# Nanobody design against a Chloroflexota four-helix bundle

## The starting design

The target was a four-helix bundle protein from an unclassified Chloroflexota bacterium, possibly one domain of a larger chain. Every structure and effect described here was predicted, and no binding was measured.

Target sequence: MPFRFEGLEIWHKAREFSAHIYEVTAKFPQHELYGLANQMNRASNAVALLIAEGAGLDTNALFNHRLGLAVGETFEVVSGSFLALDRKYLTAEKQAEIYEWGDELARKINAFRNTLR

Starting nanobody, numbered sequentially rather than by an antibody scheme: DVQLVESGGGLVQPGGSLRLSCAASESFFSNKAAAWYRQGPGEQRELVAVILSINIAQYADSVKGRFTISRDNAKNMVYLLMSNLRPEDTAVYYCNRIRSDPWGQGTQVTVSS

The nanobody lay across a hydrophobic patch and an acidic stretch of helix. Its CDR2 covered target Phe82, Leu85, Ala92, Ala96 and Tyr99. Its framework residues Tyr37 and Leu47 met target Glu93, CDR3 reached Glu93 through Glu97, and CDR1 met Glu100. Each mutant was made in the nanobody and compared with the working design, the best one up to that point.

## CDR2 and the hydrophobic patch

The first mutant changed leucine 52 to tyrosine, at a position nestled against target Phe82, Ala96 and Tyr99. It was predicted to weaken binding, and the complex could no longer be placed with confidence. A rigid phenol ring may have been too large for the space between the target's aromatics.

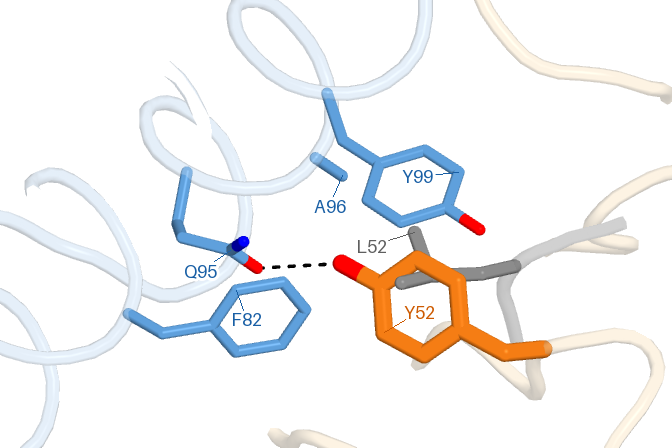
Leucine 52 to tyrosine beside target Phe82, Gln95, Ala96 and Tyr99, with the old side chain gray, the new one orange and target residues blue. The close-ups each come from a single predicted structure, whose polar contacts are dashed; the text counts only contacts that most of the models share.

Nearby, valine 50 to phenylalanine replaced a side chain that rested on target Ala92. The modelled interface deteriorated, leaving no reliable binding orientation. Alanine lets a partner approach the helix closely, so there was probably little room for a ring.

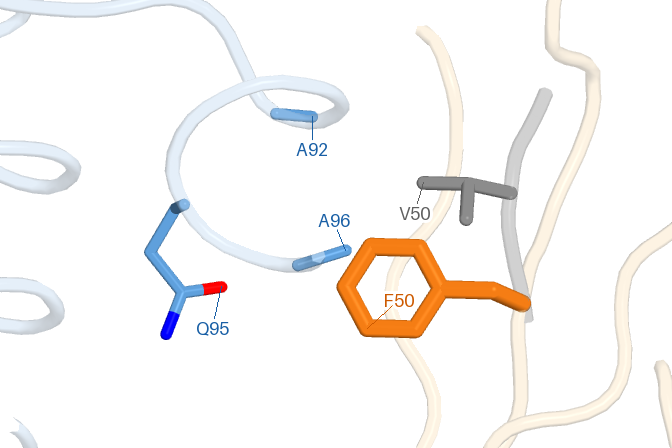
Valine 50 to phenylalanine, with target Ala92, Gln95 and Ala96.

One mutant combined valine 50 to asparagine, glutamine 58 to arginine and, in CDR3, arginine 99 to lysine. Val50 had touched target Ala92, and Gln58 target Leu85 and Ala92. Arg99 had lain against target Glu93 and formed a salt bridge with Glu97, close to the like charge of Lys94. The combination was predicted to be deleterious, and its placement was uncertain. Added polarity over the hydrophobic patch is a plausible cause, although no change was tested separately.

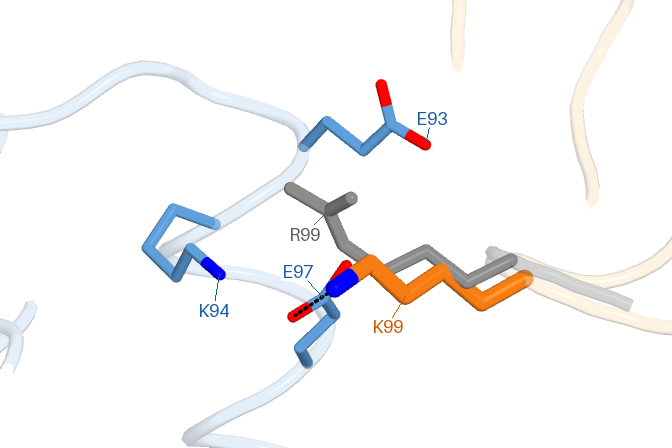
Arginine 99 to lysine, with target Glu93, Lys94 and Glu97.

Leucine 52 to valine shortened the side chain facing target Phe82, Ala96 and Tyr99. This was predicted to impair binding and gave no dependable model of the complex. Taken with the tyrosine result, it suggested that leucine's size and shape mattered more than hydrophobicity alone.

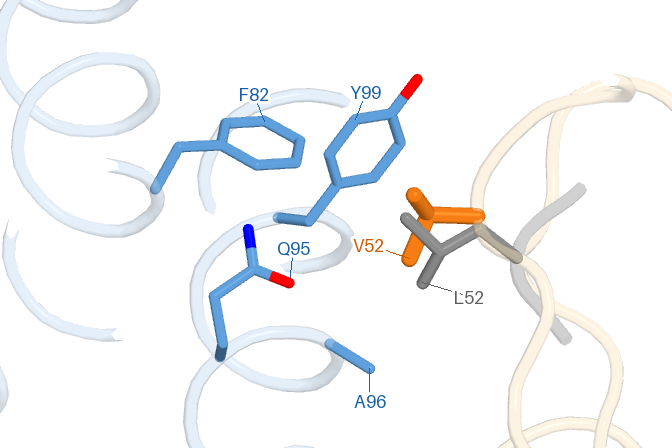
Leucine 52 to valine, with target Phe82, Gln95, Ala96 and Tyr99.

## The acidic helix and its neighbours

Arginine 99 to glycine removed the CDR3 side chain that met target Glu93 and Glu97. The mutant was inferior by the score and could not be positioned convincingly. Glycine offers the glutamates no side-chain partner and may also have loosened the loop.

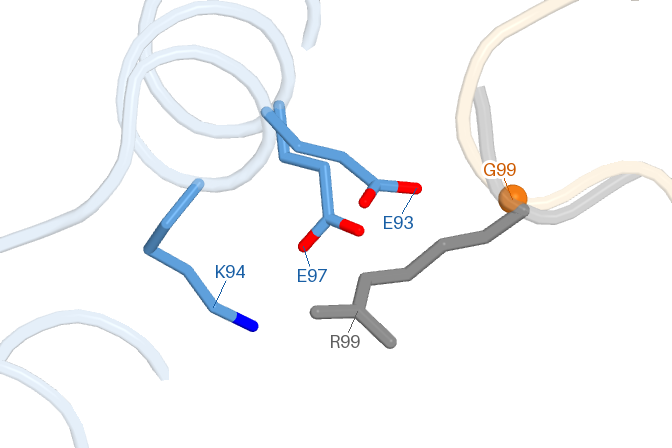
Arginine 99 to glycine, with target Glu93, Lys94 and Glu97.

Asparagine 31 to glutamate, leucine 52 to tyrosine and serine 53 to glutamate were made together. Asn31 in CDR1 had only grazed target Arg107, and Ser53 target Tyr99, while Leu52 sat in the hydrophobic patch. The modelled interface deteriorated and the pose became unreliable. The tyrosine had done this alone, so little could be concluded about the glutamates.

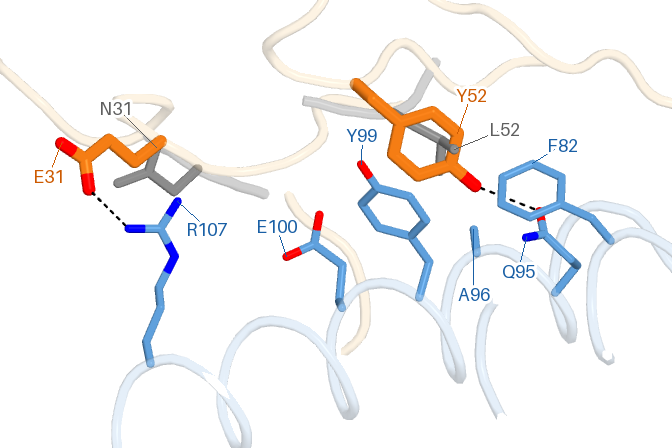
Leucine 52 to tyrosine and asparagine 31 to glutamate, with target Phe82, Gln95, Ala96, Tyr99, Glu100 and Arg107.

Arginine 99 to serine put a small hydroxyl group in place of the salt bridge to target Glu97. It was predicted to be neutral and was not kept. Ser99 hydrogen-bonded to that same glutamate, which suggested that a polar partner, absent with glycine, could suffice without a positive charge.

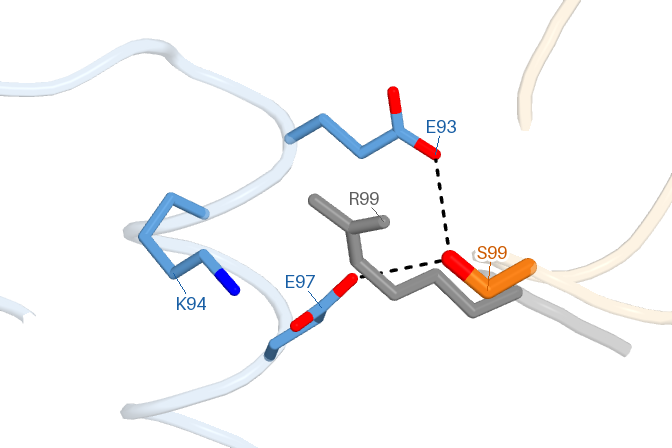
Arginine 99 to serine, with target Glu93, Lys94 and Glu97.

The next mutant carried lysine 32 to serine, leucine 52 to isoleucine and isoleucine 98 to arginine. Lys32 had brushed target Glu100, Leu52 had contacted target Phe82, Ala96 and Tyr99, and Ile98 had covered target Glu93, Ala96 and Glu97. Binding was predicted to weaken, with no trustworthy arrangement of the chains. Disturbing two hydrophobic contacts at once may explain this, but the effects could not be separated.

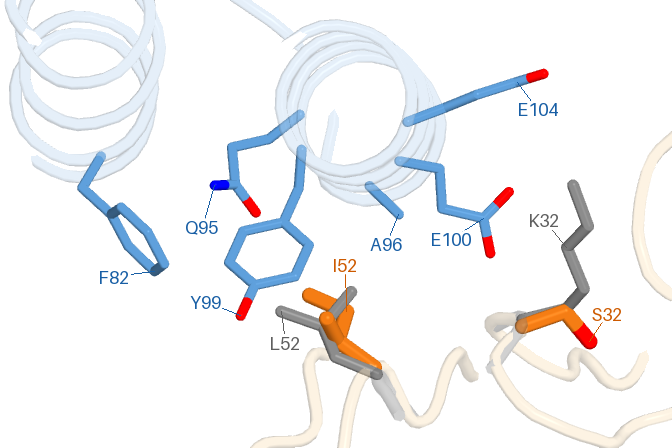
Leucine 52 to isoleucine and lysine 32 to serine, laid onto the earlier design's pose, with target Phe82, Gln95, Ala96, Tyr99, Glu100 and Glu104.

Isoleucine 98 to valine trimmed the CDR3 residue spanning target Glu93, Ala96 and Glu97. The mutant was level with the working design by the score and was set aside. Val98 retained only the Glu97 contact, so isoleucine's extra reach apparently added little.

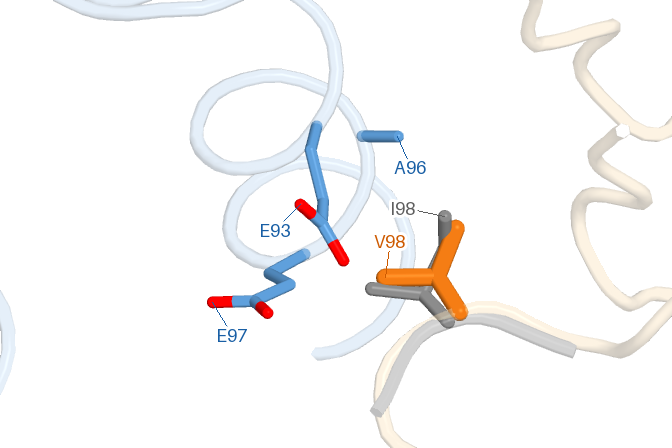
Isoleucine 98 to valine, with target Glu93, Ala96 and Glu97.

## CDR1 and the turn of CDR2

In CDR2, isoleucine 54 to valine shortened a side chain leaning on target Tyr99. This too was predicted to be neutral, and the working design stayed as it was. Val54 hardly reached the ring, implying that this contact was dispensable.

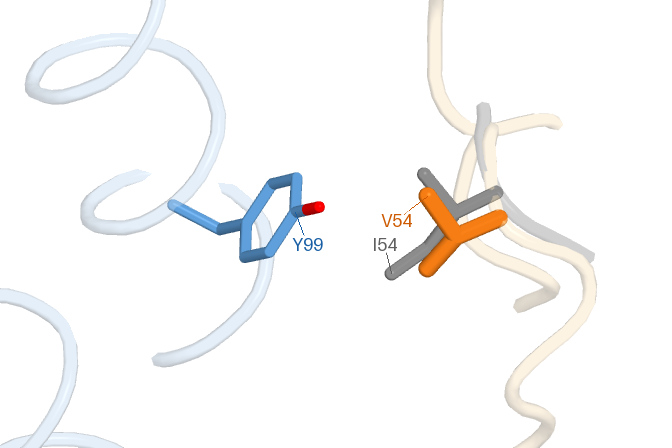
Isoleucine 54 to valine, with target Tyr99.

Alanine 33 to arginine altered a CDR1 residue that sat against target Glu100 and hydrogen-bonded to it through the backbone. The change was predicted to be deleterious, and no pose was well supported. Despite the complementary charge, a long side chain probably did not fit where the backbone came so close to the target.

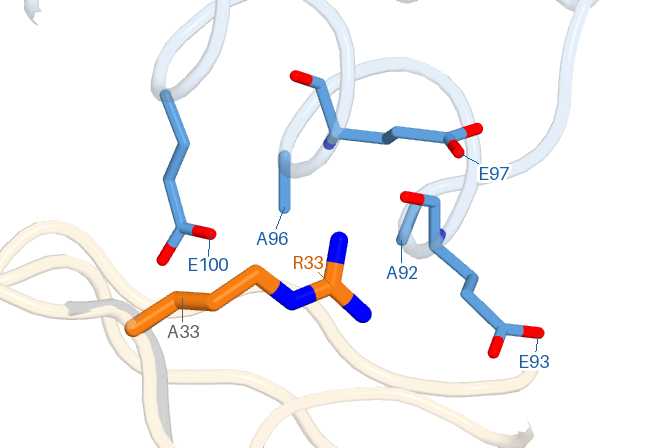
Alanine 33 to arginine, laid onto the earlier design's pose, with target Ala92, Glu93, Ala96, Glu97 and Glu100.

Next door, lysine 32 to tyrosine replaced a residue in slight contact with target Glu100. The modelled interface deteriorated, and the nanobody's position was left in doubt. Exchanging a flexible positive side chain for a neutral ring may have been unfavorable beside an acidic surface.

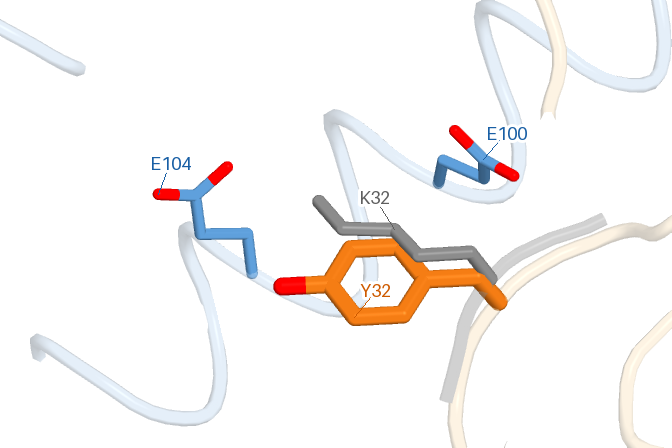
Lysine 32 to tyrosine, with target Glu100 and Glu104.

Lysine 32 to arginine was combined with asparagine 55 to glycine and glutamine 58 to asparagine. Lys32 had skimmed target Glu100, Asn55 had no steady partner, and Gln58 had touched target Leu85 and Ala92. This mutant was predicted to strengthen binding and became the working design. Arg32 lay along target Glu100 and formed a salt bridge with it, Gly55 stayed clear of the target, and Asn58 kept only the Leu85 contact. The salt bridge is an appealing explanation, but the credit belongs to the group.

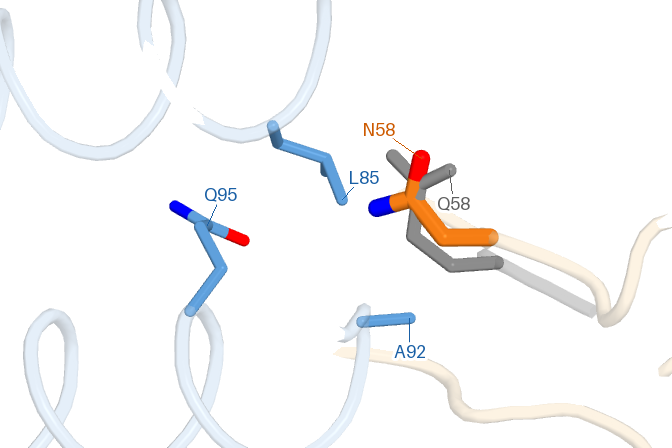
Glutamine 58 to asparagine, with target Leu85, Ala92 and Gln95.

## The interface margins

Alanine 57 to isoleucine enlarged a CDR2 residue with no persistent target contact. The modelled interface was about as good as before, and the change was not retained. Ile57 made no contact either, while Val50 lost touch with target Ala92 and Ile98 with target Glu100, evidently at little net cost.

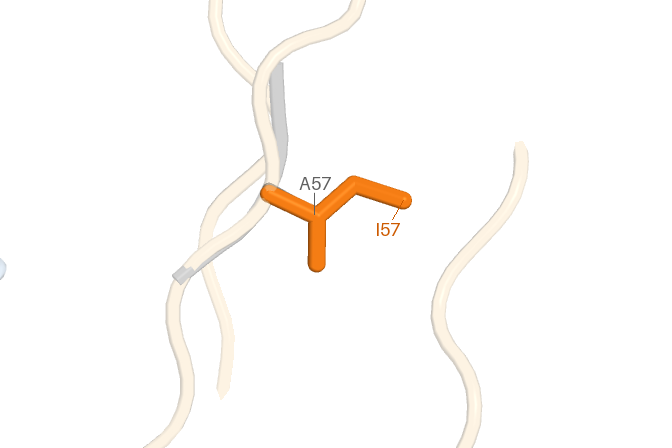
Alanine 57 to isoleucine, with no target residue near enough to draw.

In CDR3, serine 100 to arginine replaced another residue without a steady partner. It was predicted to impair binding. Arg100 found no partner, the salt bridge from Arg32 to target Glu100 disappeared, and Ile98 lost target Glu97 and Glu100. The nanobody's Lys64 also came near the like charge of target Lys88. The arginine seemed to act indirectly, perhaps by shifting how the nanobody sat.

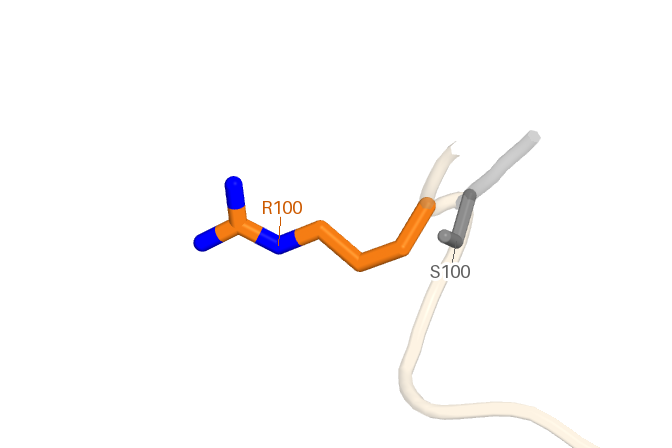
Serine 100 to arginine, with no target residue near enough to draw.

Isoleucine 54 to glycine removed a side chain that by now only grazed target Tyr99. The modelled interface improved greatly, and the change was carried forward. Gly54 remained in marginal contact, so the contacts did not explain the gain. Glycine can adopt backbone angles that isoleucine and valine disfavor, and beside Gly55 it may have relaxed the turn.

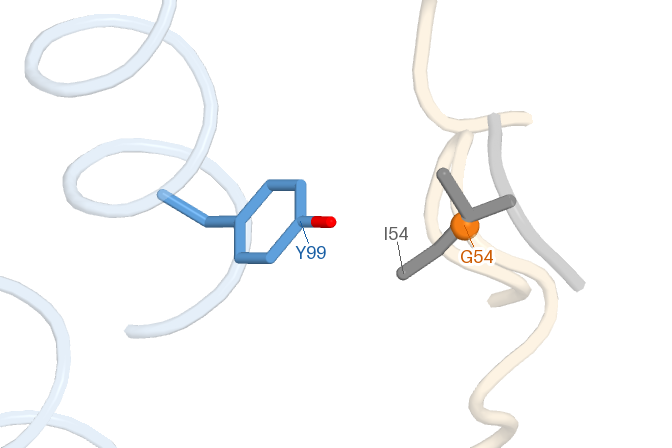
Isoleucine 54 to glycine, with target Tyr99.

Alanine 57 to isoleucine was then made in this new background, where the alanine still had no steady target contact. This time it was predicted to be beneficial and joined the working design. Ile57 again stayed off the target, and Val50 again lost target Ala92, which left the gain unexplained. A β-branched residue may have helped support the more flexible, glycine-rich loop.

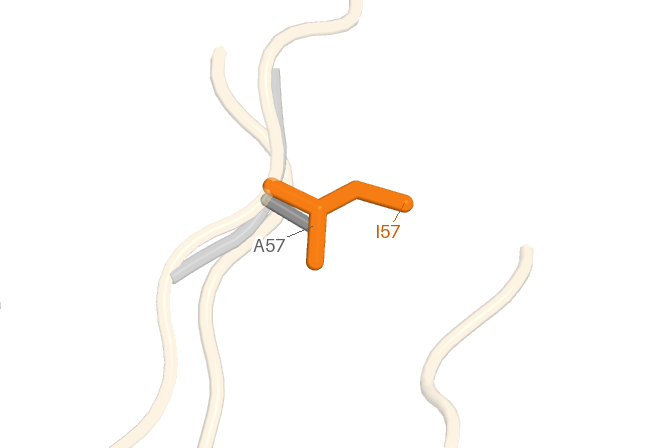
Alanine 57 to isoleucine in the Gly54 background, with no target residue near enough to draw.

Another mutant combined arginine 32 to lysine, alanine 33 to valine and asparagine 58 to glutamine. Arg32 had formed the salt bridge to target Glu100, Ala33 the backbone hydrogen bond to it, and Asn58 had rested on target Leu85. The result was far inferior by the score. Lys32 touched target Glu100 without a salt bridge, and Val33 kept the hydrogen bond while pressing on target Tyr99 and Glu100. Gln58 added target Ala92 to its contacts, and Ser53 gained a hydrogen bond to target Tyr99. The lost salt bridge or crowding at position 33 may have outweighed these additions, though neither was isolated.

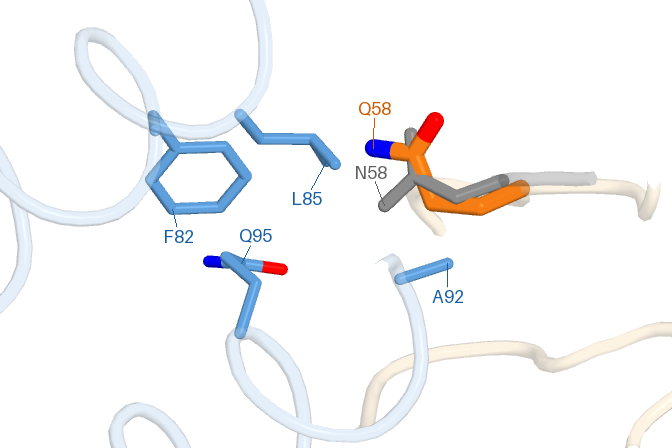
Asparagine 58 to glutamine, with target Phe82, Leu85, Ala92 and Gln95.

## What the target favors

The best design carried lysine 32 to arginine, isoleucine 54 to glycine, asparagine 55 to glycine, alanine 57 to isoleucine and glutamine 58 to asparagine. It was far superior to the start by the score, with a confidently predicted interface.

Final sequence: DVQLVESGGGLVQPGGSLRLSCAASESFFSNRAAAWYRQGPGEQRELVAVILSGGIINYADSVKGRFTISRDNAKNMVYLLMSNLRPEDTAVYYCNRIRSDPWGQGTQVTVSS

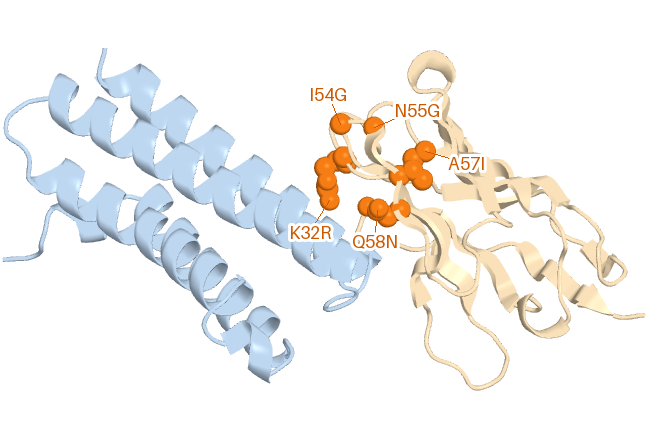
The final complex, with the target pale blue, the nanobody pale orange and side chains that differ from the start as orange spheres.

Over the hydrophobic patch, the predictions favored leucine at nanobody position 52, against target Phe82, Ala96 and Tyr99. It was flanked by Ile56 on target Phe82 and Asn58 on target Leu85. Glycine at 54 was favored in the turn, and isoleucine at 57 only once that glycine was present.

Along the acidic helix, the preferred design paired Arg32 and the backbone of a small Ala33 with target Glu100. Tyr37 hydrogen-bonded to target Glu93, with Leu47 alongside, and Arg99 formed salt bridges with target Glu93 and Glu97. Ile98 covered target Ala96 and Glu97, and framework Asp61 paired with target Lys88. In the starting background, serine at 99 and valine at 98 were each tolerated.

The predictions argued against aromatic rings at nanobody positions 32, 50 and 52, valine at 52 and glycine at 99. Arginine at 33 or 100 was also disfavored, so positive charge appeared to suit this acidic surface only where it had both room and a glutamate within reach.